User: The target is an actinomycete methylated-DNA--[protein]-cysteine S-methyltransferase: MYAATVPTPLGPFTLVTVPDGILAAGFTEDPAVLLTELPGRWRERRPARRGALEPYTSAVTAYFDGELAAIDALSVVQSGSDFRLAAWREMRRVKPGATVSYQELAARAGSPGAARAAGAACAYNLVPLVVPCHRVRRSDGTLGNYYYGLDAKRWLLAHESGSGVQ
The starting binder is a nanobody: QVQLQESGGGSVQAGGSLKLSCAASGRPVRALVLGWFRQAPGQDREFVATIYAANGTYYADSVKGRFTISRDNAKNTGYLQMNSLKPEDTAVYYCAAFSRRGPDDSDGYNYWGQGTQVTVSS

Modelled complex:
Amino acid sequence: MYAATVPTPLGPFTLVTVPDGILAAGFTEDPAVLLTELPGRWRERRPARRGALEPYTSAVTAYFDGELAAIDALSVVQSGSDFRLAAWREMRRVKPGATVSYQELAARAGSPGAARAAGAACAYNLVPLVVPCHRVRRSDGTLGNYYYGLDAKRWLLAHESGSGVQ
Amino acid sequence: QVQLQESGGGSVQAGGSLKLSCAASGRPVRALVLGWFRQAPGQDREFVATIYAANGTYYADSVKGRFTISRDNAKNTGYLQMNSLKPEDTAVYYCAAFSRRGPDDSDGYNYWGQGTQVTVSS
Repeated sequence: MYAATVPTPLGPFTLVTVPDGILAAGFTEDPAVLLTELPGRWRERRPARRGALEPYTSAVTAYFDGELAAIDALSVVQSGSDFRLAAWREMRRVKPGATVSYQELAARAGSPGAARAAGAACAYNLVPLVVPCHRVRRSDGTLGNYYYGLDAKRWLLAHESGSGVQ
Repeated sequence: QVQLQESGGGSVQAGGSLKLSCAASGRPVRALVLGWFRQAPGQDREFVATIYAANGTYYADSVKGRFTISRDNAKNTGYLQMNSLKPEDTAVYYCAAFSRRGPDDSDGYNYWGQGTQVTVSS
């Protein structure tokens, strides 16, 4: 188990990885914060810190430098209900510059009408950015919520669209 | 499981200040989204302020510029500094938190404190 931190315009971004992929990530410099959110079998582990953790650290740097597809091939390791796993997979099919509603995400994940459950999948996403819950918004065009705040969500959406709006 | 305990409520004259505390247990406060809500008698619960996991803040228009939300990770405690208090700020104030390990059937906050009374007299 390894951890690395990448500086970004939204502050430090930390990844915790296992051989199979990214186990957790977030806008924090402290991997201990990420470990407290994992299932019990992971929380007592101590990741080895690295300055570079390839392919992850270069891919995140490239994404913030404007190579928006750089993170698409990164493997993730997530646990959850069948619906949450499907919703997270469908989030990754939403391209940079595009968004879907919570209702549309629920339909793509196999449960039409389960918009509230799609919102929960976004809130409980432990691998933000790479699993792009920021690309999910309300059907009326408003942002909904975001674990790191709506300013961060707006920034990511503007970065991905190239329009640079508040 | 997260437990939240508010303190620091009381009575104050209009124009005065109070600082509310929200002591958290069960999870580090730096891993929570913390919020403050208030409810006056006969009214719906009203959003006051939020501090996100990356320290971004958001305030209701009615309190912006007068209230400041913060947290102290070493004390595992959130705070609401309330300045220039008005009689319309009179309410029970609730601390709330969102934890990704908590119940997922909530409207954005899955843990709540018991509330602390704030009374502002003219």
Where do they meet?

Model: The site spans target helix residues such as V33, T36, E37, R84, R116, A123 and Y124, strand residue A25, and loop residues including D30, N125, L126 and N145 to G149. All three binder CDRs reach it. Numbering runs sequentially along each chain, without an antibody scheme. Every structure and binding effect described here is computed, not measured.

User: What does A31→F in the binder's CDR1 do?

Model: It is inferior by the score, so the starting design remains the template, the best so far on which each variant is built. Binder A31 hydrogen-bonds through its backbone to target Y147. The variant cannot be placed reliably, so what the ring does is unclear.

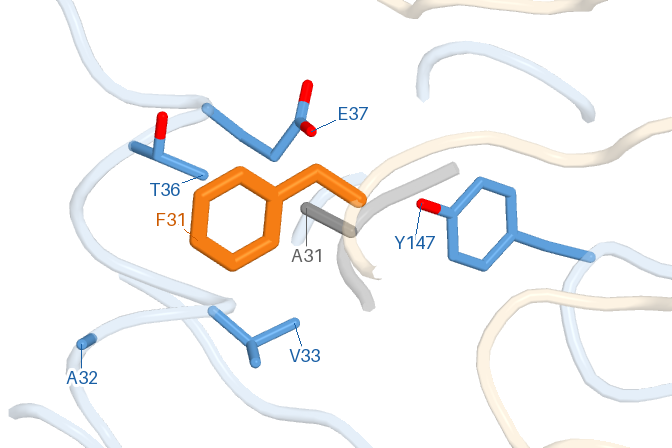
A31→F near target V33, T36, E37 and Y147, with the old side chain gray, the new one orange and target residues blue. Each close-up shows one of several predicted models, with close polar atoms joined by dashes; the text follows the consensus of the predictions, so the two can differ.

User: What about L32→R in CDR1, with F98→Y, R101→G and P103→L in CDR3?

Model: This variant comes out behind in the prediction. In the template, L32 grazes target Y147, F98 rests against target A123, Y124 and Y147, R101 lies against target E37, and the P103 backbone bonds to target Y124. No dependable pose emerges, and no single mutation can be blamed.

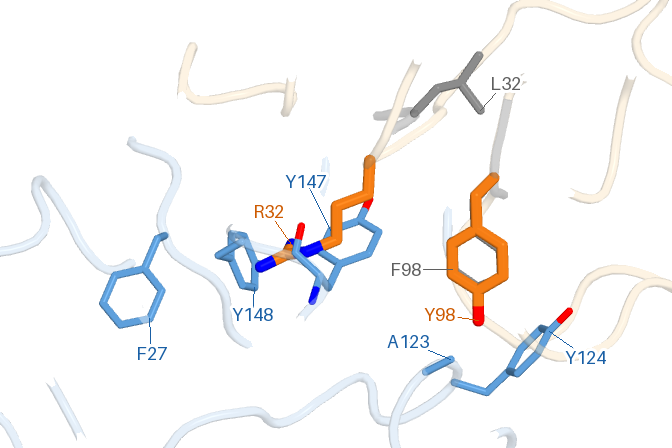
L32→R and F98→Y laid onto the earlier pose, near target F27, A123, Y124, Y147 and Y148.

User: And R30→K, L32→Y, Y52→F and F98→Y, across all three CDRs?

Model: They are predicted to destabilize the complex greatly. Binder R30 forms a salt bridge with target D30, and binder Y52 leans on target Y148 and G149. Lysine keeps the charge and phenylalanine the ring, but the new pose is too uncertain to show which contacts survive.

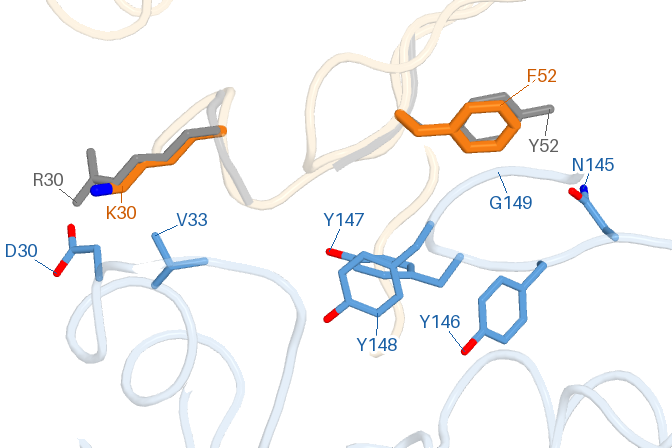
Y52→F and R30→K laid onto the earlier pose, near target D30, V33 and N145 to G149.

User: How do F98→W and S106→R in CDR3 fare?

Model: The pair is far superior by the score and becomes the template. W98 keeps contact with target A123 and Y147, trades Y124 for N145 and Y146, and hydrogen-bonds to the A123 backbone. Indole offers a broader face than phenylalanine and an NH donor, which plausibly suits this patch. R106 touches target R116 despite their like charges, where serine had no steady partner. Binder Y52 also gains a bond to target N145, and binder R100 one to the target's A25 backbone. Tryptophan looks the likelier contributor, but the mutations come together.

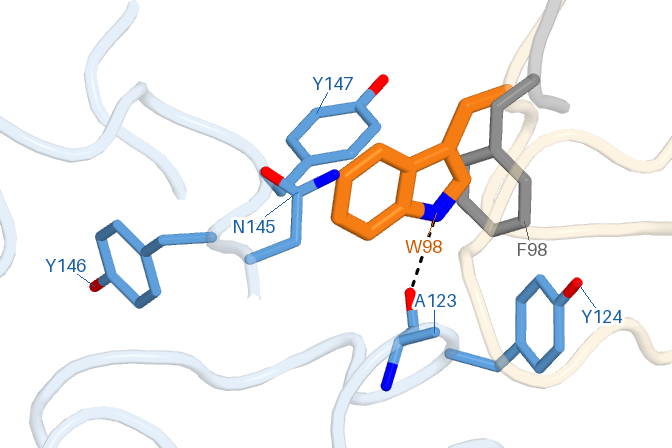
F98→W beside target A123, Y124, N145, Y146 and Y147.

User: What follows from P103→S, also in CDR3?

Model: It comes out ahead in the prediction and is carried forward. Proline's backbone bond to target Y124 goes, and serine only brushes target R84 and Y124. Its neighbors rearrange: the backbones of binder G102 and D104 now bond to R84, and D104 gains a hydrogen bond to Y124 while losing its salt bridge with R84. Removing proline's rigid ring may let the loop settle more comfortably.

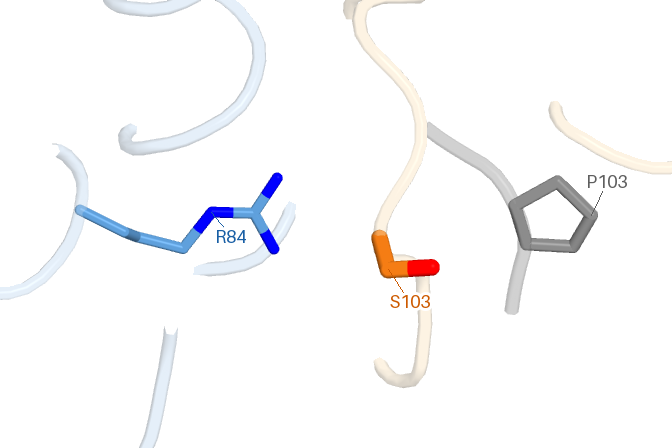
P103→S near target R84, with the old binder laid onto the new pose.

User: And G102→S next door?

Model: That is predicted to destabilize the complex. Glycine's backbone bond to target R84 gives way to serine resting against target Y124, and binder D104 loses its bond to Y124. The loop may need a backbone shape that glycine adopts more easily.

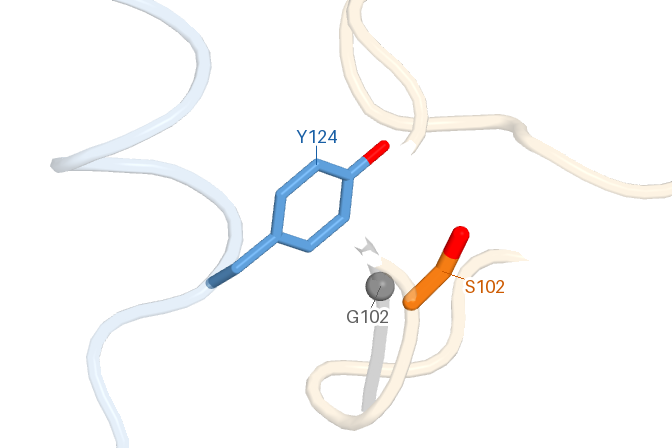
G102→S beside target Y124.

User: What about Y52→H and A53→L in CDR2, with G108→N and N110→Y in CDR3?

Model: The variant falls far behind in the prediction. In the template, Y52 and A53 together cover target N145 to G149, while G108 and N110 meet target Y124. Three mutations add bulk, so crowding is conceivable, but without a trustworthy pose the cause stays open.

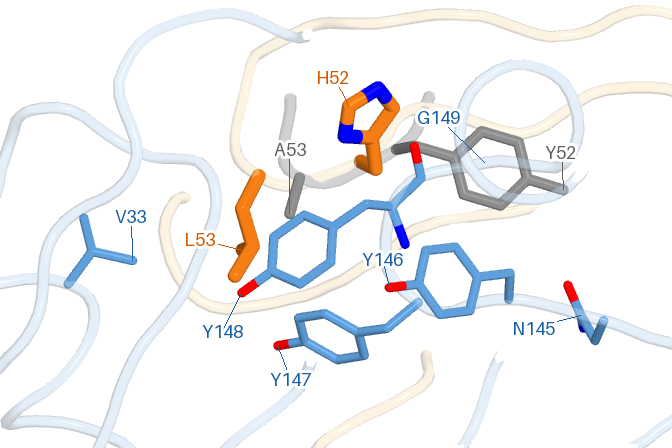
Y52→H and A53→L near target V33 and N145 to G149.

User: What does A31→F do on the current template?

Model: It is far inferior by the score. Like alanine, F31 touches target V33 and bonds through its backbone to target Y147. Elsewhere, binder R100 gains bonds to target E37 and Y148, but binder A53 leaves Y148, and binder G102 and D104 lose bonds to target R84 and Y124, respectively. The cost may lie in these distant shifts, since the local contacts do not explain it.

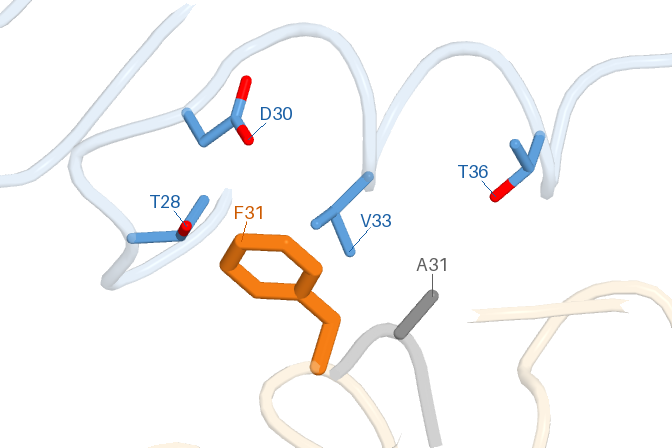
A31→F near target T28, D30, V33 and T36.

User: How does Y52→W in CDR2 compare?

Model: It comes out behind in the prediction. Tyrosine hydrogen-bonds to target N145 and lies along N145, Y146, Y148 and G149. Tryptophan retains only Y148 and G149, suggesting that a larger ring cannot replace tyrosine's shape and hydroxyl here.

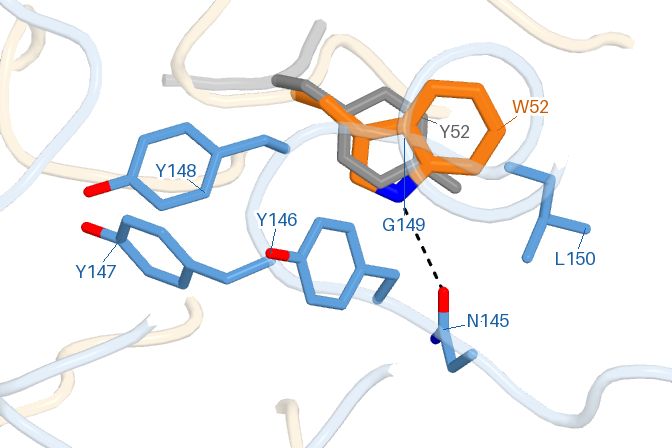
Y52→W beside target N145 to L150.

User: And R30→T, Y52→S, R100→Q and G102→P, spread over the CDRs?

Model: Together they are predicted to destabilize the complex severely. They remove the charges behind the salt bridges to target D30 and E37, strip away the ring beside target N145, and stiffen the backbone that meets target R84. Any of these could matter, and the model finds no convincing placement.

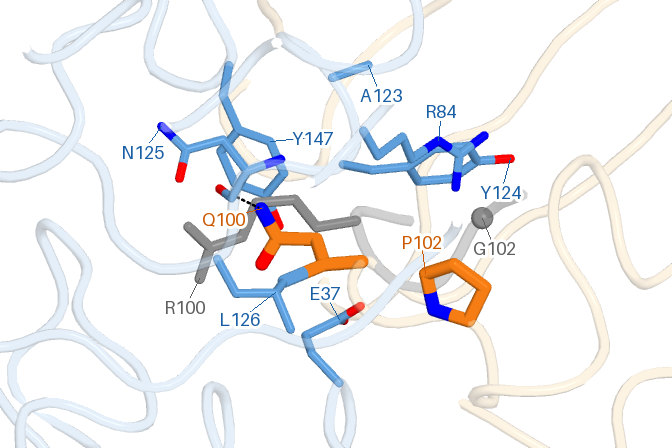
R100→Q and G102→P near target E37, R84, A123 to L126 and Y147.

User: What about R100→I alone, in CDR3?

Model: By the score it is much inferior. Binder R100 pairs with target E37, bonds to the backbones of target A25 and N125, and lies against L126 and Y147. Isoleucine has neither the reach, the charge nor the side-chain donors for that network. This probably explains the result, though the variant's own pose is unresolved.

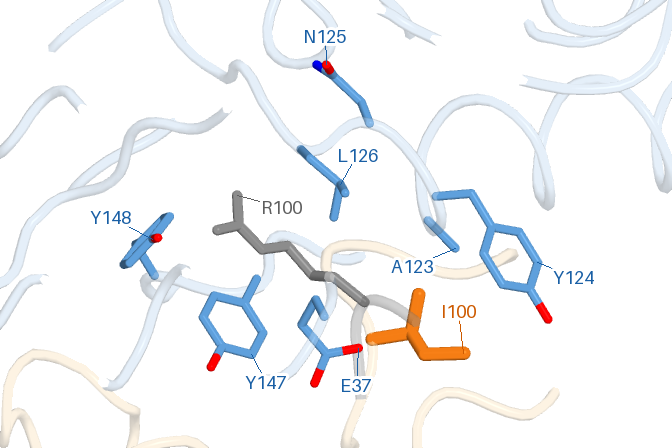
R100→I near target E37, A123 to L126, Y147 and Y148.

User: And R100→I together with R101→Q?

Model: This also lands far behind in the prediction. I100 touches target E37, Y124, L126 and Y147 and makes a backbone bond to E37, but the salt bridge and the bonds to A25 and N125 are gone. Q101 removes a positive charge near target R43 and bonds to the backbones of target T36, E37 and L38. Those additions apparently cannot replace arginine's network.

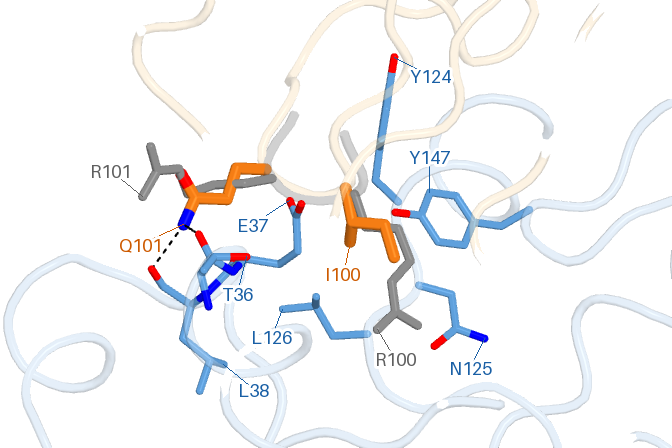
R100→I and R101→Q near target T36 to L38, Y124 to L126 and Y147.

User: What happens with A31→F in CDR1, A54→G in CDR2, and R101→G and G108→E in CDR3?

Model: The set is predicted to stabilize the complex and becomes the template. E108 keeps glycine's backbone bond to target Y124, adds contact with target A123 and N145, and hydrogen-bonds to N145, whose amide suits a carboxylate. G101 gives up most contact with target E37 but removes possible repulsion from target R43. G54 loses a faint touch on target Y148, while F31 now reaches target T36 as well as V33. No mutation earns the credit individually. Since A31→F alone is unfavorable on both earlier templates, it may depend on its partners or simply be outweighed by them.

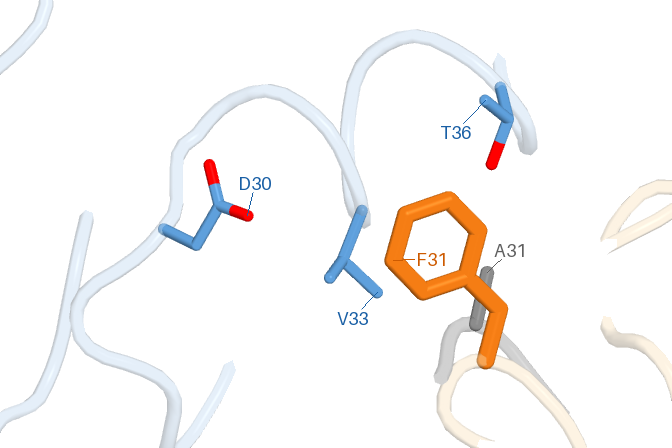
A31→F near target D30, V33 and T36.

User: What does Y52→G do in CDR2?

Model: It is far inferior by the score, and the binder's position becomes uncertain. Glycine has no side chain to hydrogen-bond to target N145 or cover Y146, Y148 and G149, so a major support is probably lost.

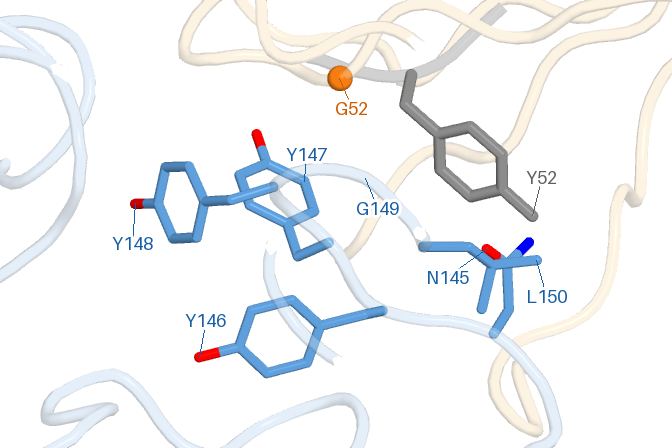
Y52→G beside target N145 to L150.

User: And W98→Y in CDR3?

Model: The prediction puts it far behind. Tyrosine still touches target A123 but loses the bond to its backbone and the contacts with N145, Y146 and Y147. The salt bridge from binder R30 to target D30 also disappears. This single mutation suggests that the indole's shape and NH matter, beyond merely being aromatic.

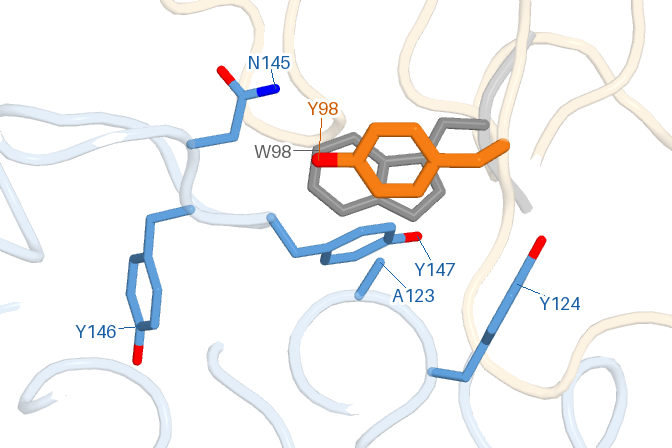
W98→Y beside target A123, Y124 and N145 to Y147.

User: What about A53→V in CDR2 with D105→S in CDR3?

Model: The pair is about level by the score, and the template stays. V53 keeps contact with target Y147 but not Y148. S105, like aspartate, bonds through its backbone to target R84 and rests against Y124, so the charge at this binder position may be dispensable.

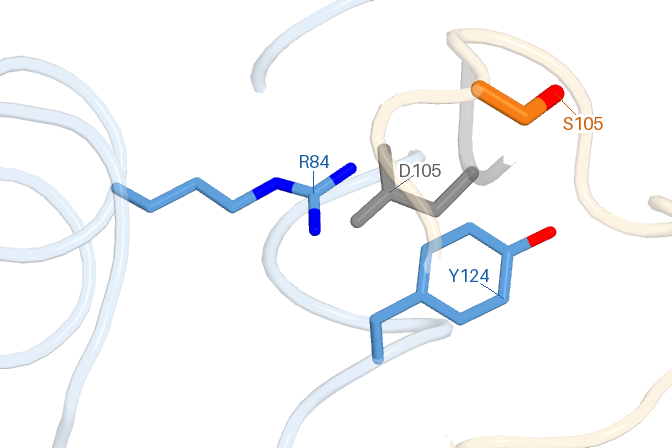
D105→S beside target R84 and Y124.

User: And D105→N with N110→L, both in CDR3?

Model: They are predicted to destabilize the complex strongly. Both original residues lie against target Y124, and the variant has no reliable pose. Because serine appears tolerated at binder position 105, suspicion falls on replacing polar N110 with leucine, but neither mutation is tested alone.

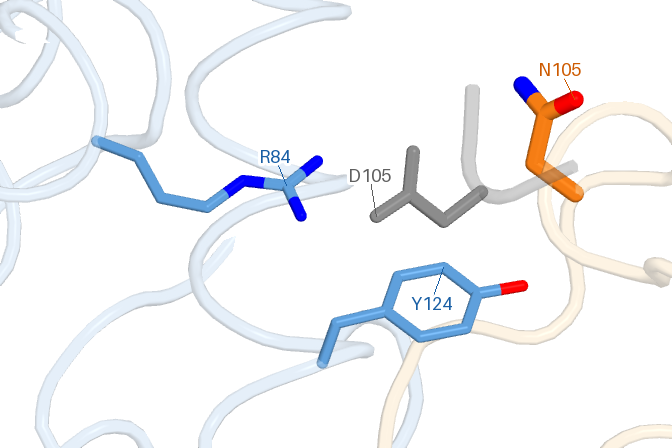
D105→N laid onto the earlier pose, near target R84 and Y124.

User: Which design is best overall?

Model: The one carrying A31→F, A54→G, F98→W, R101→G, P103→S, S106→R and G108→E. It is far superior to the start by the score, with a confidently predicted interface.

Its sequence is: QVQLQESGGGSVQAGGSLKLSCAASGRPVRFLVLGWFRQAPGQDREFVATIYAGNGTYYADSVKGRFTISRDNAKNTGYLQMNSLKPEDTAVYYCAAWSRGGSDDRDEYNYWGQGTQVTVSS

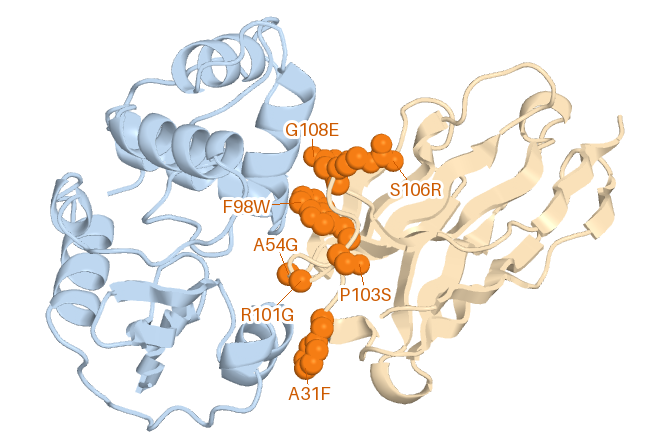
The whole final complex, with the target pale blue, the binder pale orange and side chains that differ from the start as orange spheres.

User: What does this target want from a binder?

Model: The predictions favor three main supports on the binder. Tryptophan at 98 bonds to the target's A123 backbone and spans N145 to Y147. Arginine at 100 pairs with target E37 and donates hydrogen bonds to the A25 and N125 backbones. Tyrosine at 52 bonds to target N145 and covers the adjoining loop.

Around them, the predictions favor a pliable CDR3, with glycine at 102 and serine over proline at 103, running past target R84 and Y124. The best design also pairs binder R30 with target D30, binder D107 with target R116, and binder E108 with target N145, though none of these is tested in isolation.

The models argue against tyrosine at binder position 98, isoleucine at 100, tryptophan or glycine at 52, serine at 102, and phenylalanine introduced alone at 31. On this surface, extra bulk appears useful mainly when it preserves or extends the hydrogen bonds.